Redesigning a minibinder for a BcpO-related WXXGXW repeat protein

The target was a bacterial BcpO-related WXXGXW repeat protein.

Target sequence: MRYLLIALSMLLIPLTPARAEVSVGVGIHVPGVSIGINLPAYPRLVRVPGYPVYYDPGVNVNFFFYDGLYWVFQDDNWYASSWYNGPWDLVDRYEVPLYVLRVPVRYYRHPPSYFHGWRADAPPRWGDHWGRDWEQHRSGWDKWDRHSVPHPAPLPSYQRNYSGDRYPREPERQQTIRTERYRYQPREPVTQQHYQRQRDQNQKGPQDRGRGNQHDERGQDRR

Starting minibinder: QEFSEEERERLYRLEQLVRQSPGSDLYEILNEAEAQGMTDPEDIIDFLEEILYEIYNNSEGGFSDDEYEIYDLAMELYDELSESVRQQ

This is the structural model for those sequences.
């Protein structure tokens, strides 16, 4: 159930069906994870040429922006957040959006040592690294039509006003500001689920705790 | 801070592209923004946001050539002007 809803094209891909539980948004690590990211200000995001992804060339972190979330690759894990200093959600490697996986090695500002020798102009060799079972579930992840690449999501430039002591650390406040200032319609299930979890936490009540993710089982349509 | 001459030329180009499609939702957004006045940076930021969200939310990544140019201009201006306003 963790990420089950995040991947709703993969809602229905429980590798371990017995863990499909949602009493608390399930299998999902409930508090944000601290991963040592503490940028002094809103990042300087630069588009990765030919991709719907931005990165920050000025930081020593594998730091990206895609589909309304920041993405960090650290310690062999992907983390995502709607705000640049977190808190961060650990994202299952089977649920990471394809265009995040496809970002070429050269844009990893702090690559793990196992990237050594891999081609700078190609995606990391995730299939070799995570193995055949992973690659079968992500078939086609490393092949796409370069002419059909979507345009990147709008940058969350409003976050420039929230640095240092003004940075909203509470998820509820983060969701409130985003809802007022960022009217983006997310395209990836993981983004839709992240936004929904923030909304559910911001509007806590007994009725919301028990079934917070029922509204997310349907694939979110763009509207 | 104020727009550079180059940034003002980009804004003007964006507005011209929008005006080529009378009756479009983008054209309505431009008309509303001009009617309320786009005299200070925050008004221009609000206009640019509306343009970005209208194009992106109503496209599955298949922008027309004009939408592509409008979107790229709006994104650059939005990010640059947002930084300039923050620094003041």
């Amino acid at each position: 159930m963790r990420y089950l809803l995040i991947a709703l094209s993969m809602l229905l891909i429980p590798l371990t069906p017995a863990r499909a539980e949602v009493s608390v948004g399930v299998g999902i690590h409930v508090p944000g994870v601290s991963i040592g990211i503490n940028l002094p200000a809103y990042p300087r995001l630069v588009r990765v040429p030919g991709y719907p992804v931005y990165y920050d060339p000025g930081v020593n972190v594998n730091f990206f922006f895609y589909d309304g979330l920041y993405w960090v690759f650290q310690d062999d894990n992907w983390y995502a957040s709607s705000w640049y200093n977190g808190p961060w959600d650990l994202v299952d490697r089977y649920e990471v959006p394809l265009y995040v996986l496809r970002v070429p090695v050269r844009y990893y500002r702090h690559p793990p040592s196992y990237f050594h020798g891999w081609r700078a102009d190609a995606p990391p060799r995730w299939g070799d690294h995570w193995g055949r079972d992973w690659e079968q579930h992500r078939s086609g992840w490393d092949k796409w039509d370069r002419h059909s690449v979507p345009h990147p999501a709008p940058l969350p430039s409003y976050q420039r006003n929230y640095s240092g002591d003004r940075y909203p650390r509470e998820p509820e406040r983060q969701q409130t500001i985003r809802t007022e200032r960022y009217r983006y319609q997310p395209r990836e299930p993981v983004t839709q689920q992240h936004y929904q979890r923030q909304r559910d936490q911001n509007q806590k009540g007994p009725q919301d705790r028990g079934r917070g993710n029922q509204h997310d089982e349907r694939g979110q349509d763009r509207r | 801070q104020e727009f550079s001459e180059e940034e003002r030329e980009r804004l003007y180009r964006l507005e011209q592209l929008v005006r080529q499609s009378p009756g479009s939702d983008l054209y309505e957004i431009l008309n509303e923004a001009e009617a309320q006045g786009m005299t200070d940076p925050e008004d221009i930021i609000d206009f640019l946001e509306e343009i970005l969200y209208e194009i992106y939310n109503n496209s599955e990544g298949g922008f027309s050539d004009d939408e592509y140019e409008i979107y790229d201009l709006a994104m650059e201006l939005y990010d640059e002007l947002s930084e300039s306003v923050r620094q003041q």

All structures and effects on binding described here were computed, and none was measured in an experiment.

The first step, Y53M+Y78S+D79E, strengthened the modelled interaction and became the running best. In the binder's third helix, M53 kept the tyrosine's contacts with target P154, Y182 and R183 and also reached Y184. In the fourth helix, S78 only grazed target S157, while E79 left target L155 and R160 for the fringes of R47 and Y54. The binder shifted, losing some contacts but bringing its I45 and D46 against target R160. No single mutation could be credited.

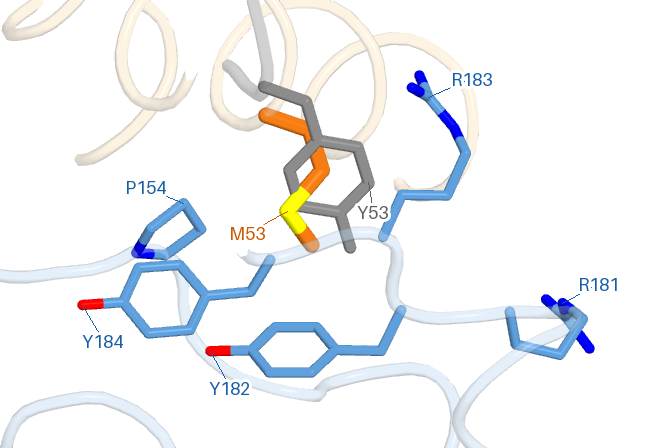
Y53M beside target P154 and R181 to Y184, with the old side chain gray, the new one orange and target residues blue. Here and below, any dashes link polar atoms that lie close in one sampled model; a bond that most other predictions lack is treated as absent in the text.

E79F+E83Y, in the fourth helix, was predicted to bind worse. F79 settled against target R44, L45 and V46, but Y83 could only lean on R44, where glutamate had formed a salt bridge. Binder D46 also lost its bridge to target R160. The added packing apparently did not repay the lost charge pairs.

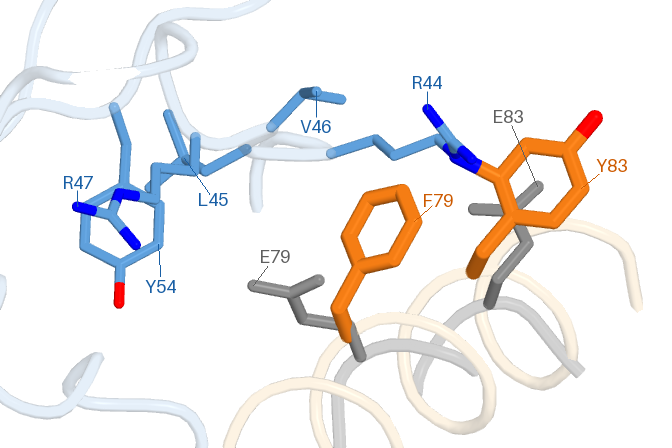
E79F+E83Y with target R44, L45, V46, R47 and Y54.

With M53F+S59W, the binder was far less likely to bind, by the model, and had no reliable placement. M53 had nestled against target P154 and Y182 to Y184, while S59 had just brushed target R187. Since tyrosine had earlier fitted at 53, the bulky tryptophan was a plausible culprit, though it was never tried alone.

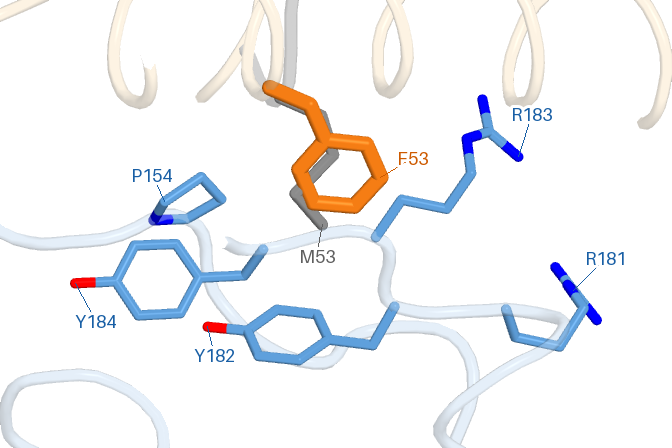
M53F with target P154 and R181 to Y184.

Y56I+S59Y+E83T underperformed badly in silico, leaving the binding arrangement uncertain. Binder Y56 had hydrogen-bonded to the backbone of target H151 and lain against A153, P154, Y184 and R187, a reach isoleucine could hardly match. The step also put another large ring at 59 and removed the acid paired with target R44, so any of these changes could have contributed.

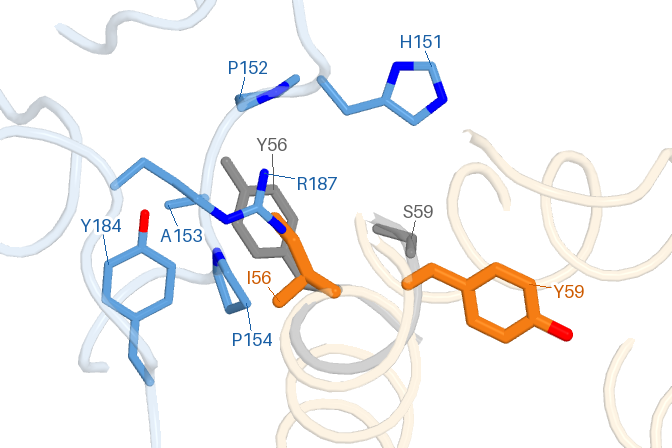
Y56I+S59Y laid onto the earlier design's pose, with target H151 to P154, Y184 and R187.

M75L left predicted binding about the same. In the fourth helix, methionine had touched target Y54 and P152, and leucine kept only P152. Either hydrophobic side chain seemed adequate, and the running best retained methionine.

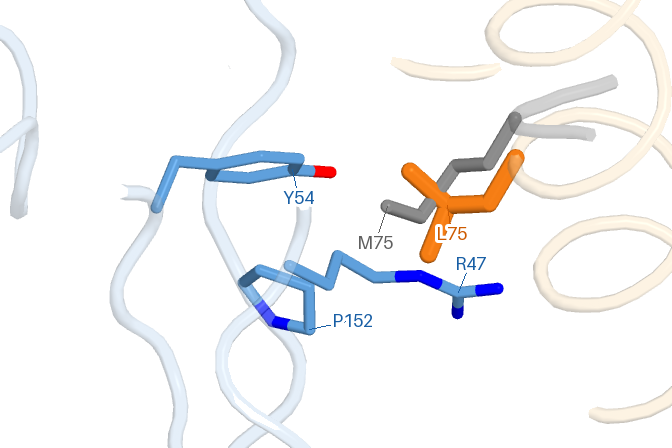
M75L with target R47, Y54 and P152.

The modelled interaction grew stronger with S82Q, which was carried forward. Serine in the fourth helix had scarcely reached target S157, whereas the longer glutamine hydrogen-bonded to it. Binder E42 also gained a salt bridge with target R160. Extra reach with a polar tip appeared to suit this spot.

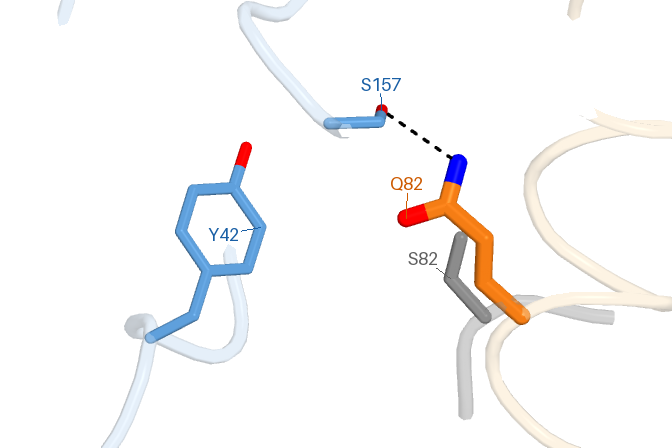
S82Q with target Y42 and S157.

Y71I was predicted to bind far worse, and the model could not place it with confidence. This fourth-helix tyrosine had rested on target H151 and hydrogen-bonded to the backbone of P152. Isoleucine has neither a flat ring nor a hydroxyl, so it probably could serve neither role.

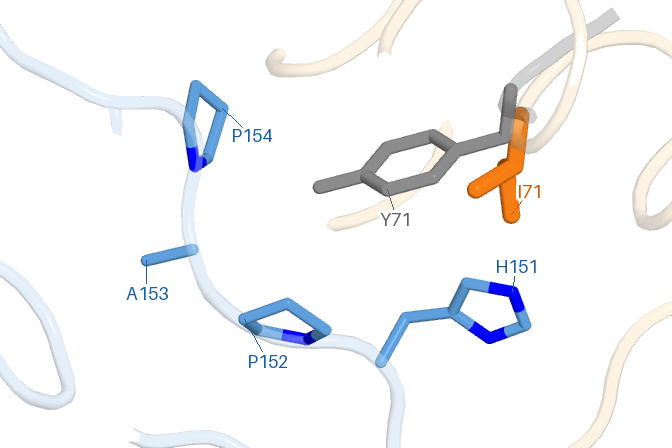
Y71I with target H151 to P154.

N57E made binding much less likely, by the model, and yielded no dependable complex. From the third helix, asparagine had hydrogen-bonded to the backbone of target R183 and Q185. Its amide can both donate and accept hydrogen bonds, while the longer, charged glutamate only accepts them, a likely mismatch for that backbone.

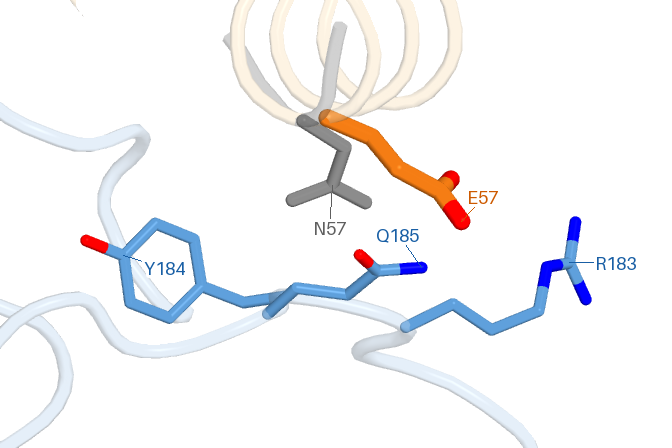
N57E laid onto the earlier design's pose, with target R183, Y184 and Q185.

E50M made no real difference in silico and was not kept. The third-helix glutamate had formed a salt bridge with target R183, and methionine found no lasting partner. That charge pair seemed dispensable.

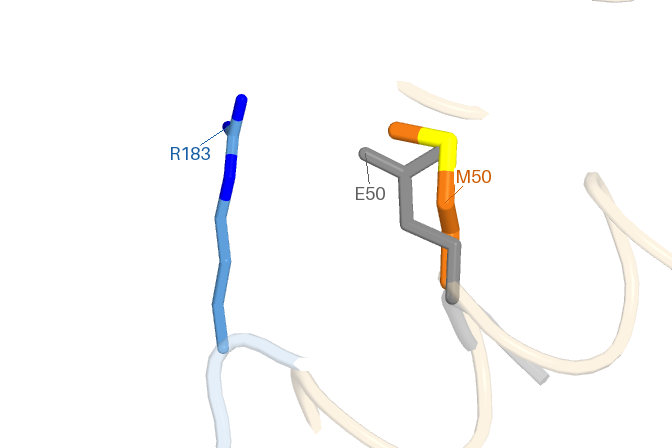
E50M beside target R183.

For E42L, also in the third helix, the modelled interaction weakened. Leucine still touched target R160 but could not form glutamate's salt bridge with it. Unlike at position 50, the negative charge appeared to be useful here.

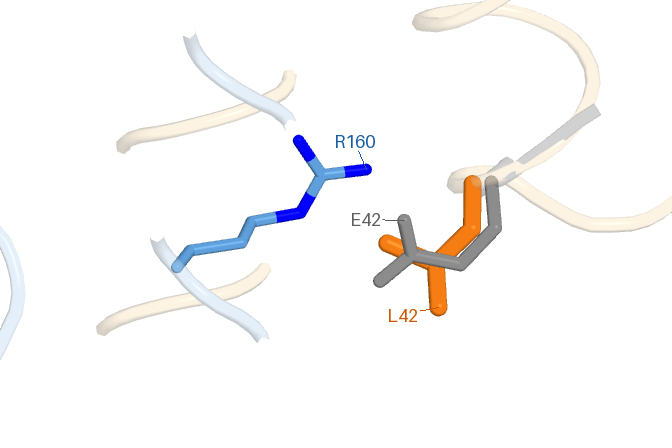
E42L beside target R160.

I45L+M53E+R86M was predicted to bind much worse. L45 loosened isoleucine's contact with target R160. E53 kept target P154 and hydrogen-bonded to the backbone of R183, but gave up packing against Y182 to Y184. M86 relieved a like-charge encounter with target R44, while binder Q82 lost its hydrogen bond to target S157. Putting a charge into the largely hydrophobic site at 53 may have been costly, but that mutation was not isolated.

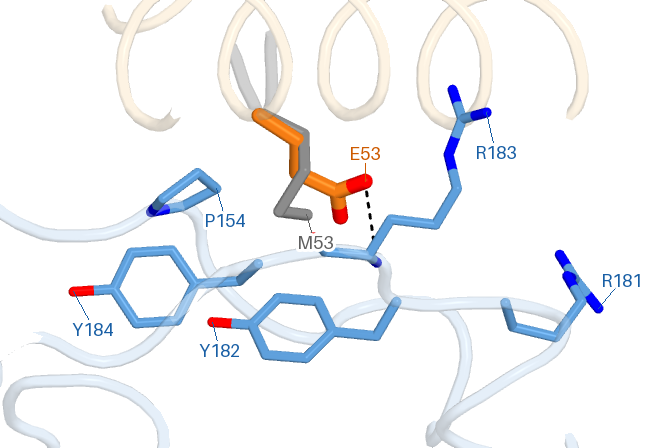
M53E with target P154 and R181 to Y184.

Y71F underperformed the running best in silico. Phenylalanine still lay against target H151, but without a hydroxyl it lost the hydrogen bond to the backbone of P152. Together with the larger drop for isoleucine, this suggested that both the ring and the hydroxyl contributed.

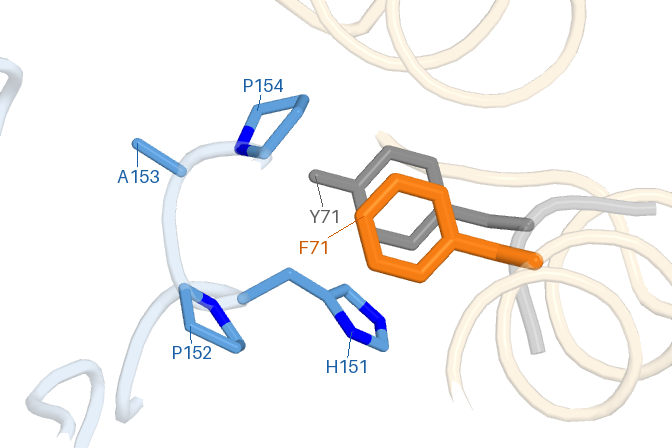
Y71F with target H151 to P154.

Predicted binding was essentially unchanged by D72T, so aspartate stayed. It had hydrogen-bonded to target H151 from the fourth helix, whereas threonine made no persistent contact. Neighboring binder Y71 also lost its packing on H151, so the contacts did not readily explain the neutral result.

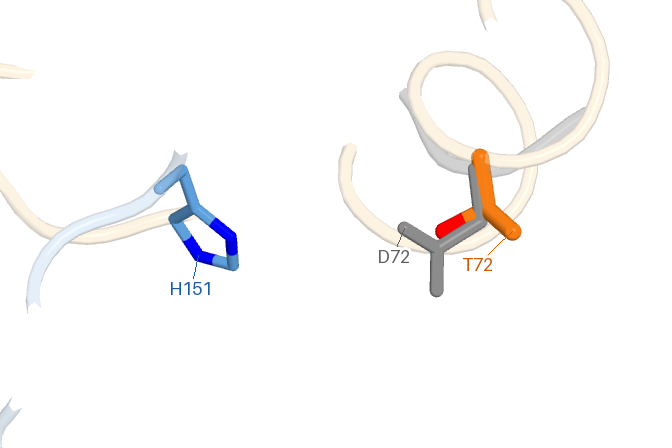
D72T beside target H151.

L52M+V85L was more likely to bind, by the model, and became the running best. In the third helix, M52 lay against target P154 as leucine had, and in the fourth, neither residue at 85 consistently touched the target. Binder E49 lost some packing on target S157. The contacts did not account for the gain or show which mutation supplied it.

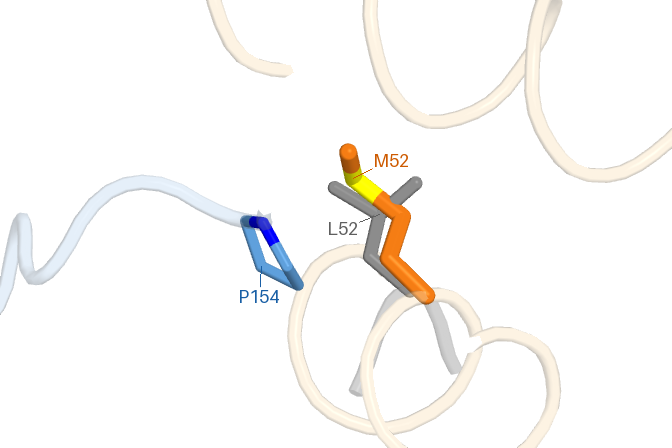
L52M beside target P154.

N31R, in the second helix, was predicted to bind better and was kept. Neither asparagine nor arginine had a stable target contact, leaving the improvement unexplained by the interface.

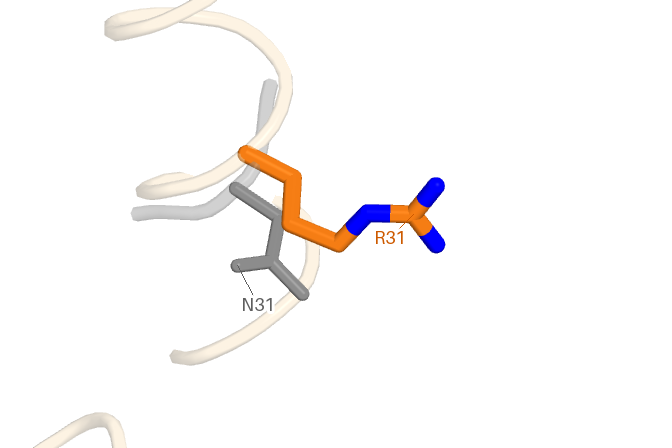
N31R, with no target residue close enough to be drawn.

The best design overall carried N31R+L52M+Y53M+Y78S+D79E+S82Q+V85L. It far outperformed the starting binder in silico, and its interface was predicted with confidence.

Final sequence: QEFSEEERERLYRLEQLVRQSPGSDLYEILREAEAQGMTDPEDIIDFLEEIMMEIYNNSEGGFSDDEYEIYDLAMELSEELQESLRQQ

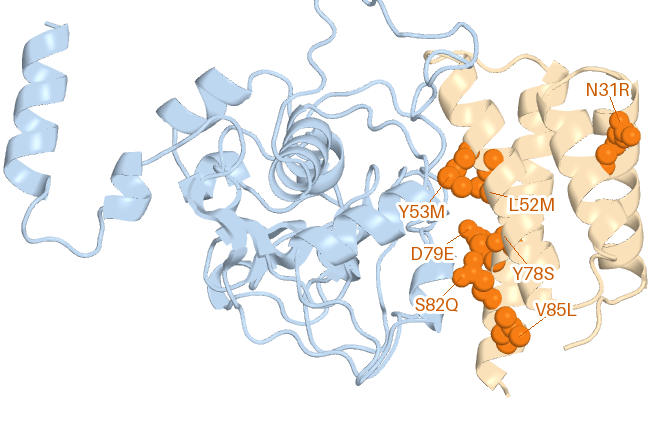
The final complex, with the target pale blue, the binder pale orange and side chains that differ from the start as orange spheres.

The predictions favored a binder that laid its third and fourth helices against the target's H151 to P154 and Y182 to R187 loops. The clearest preferences were for side chains that hydrogen-bonded to exposed target backbone: tyrosine at binder position 71 and asparagine at 57. Binder Y56 also made broad contacts, though it was never changed alone. The best design had methionines at 52 and 53 against target P154, while position 75 accepted methionine or leucine.

Around that core, the model favored glutamine at binder position 82 to reach target S157, and glutamate at 42 near target R160, although that pair only packed together in the final structure. Binder D46, E79 and E83 ended up paired with target arginines, but their individual worth was not established. The acids at 50 and 72 were replaceable.

The predictions argued against removing the ring or hydroxyl at binder position 71, putting glutamate at 57, or trading the acid at 42 for leucine. More tentatively, since these came only in combinations, they disfavored large rings at 59, a charge at 53 and aromatics in place of the acids at 79 and 83.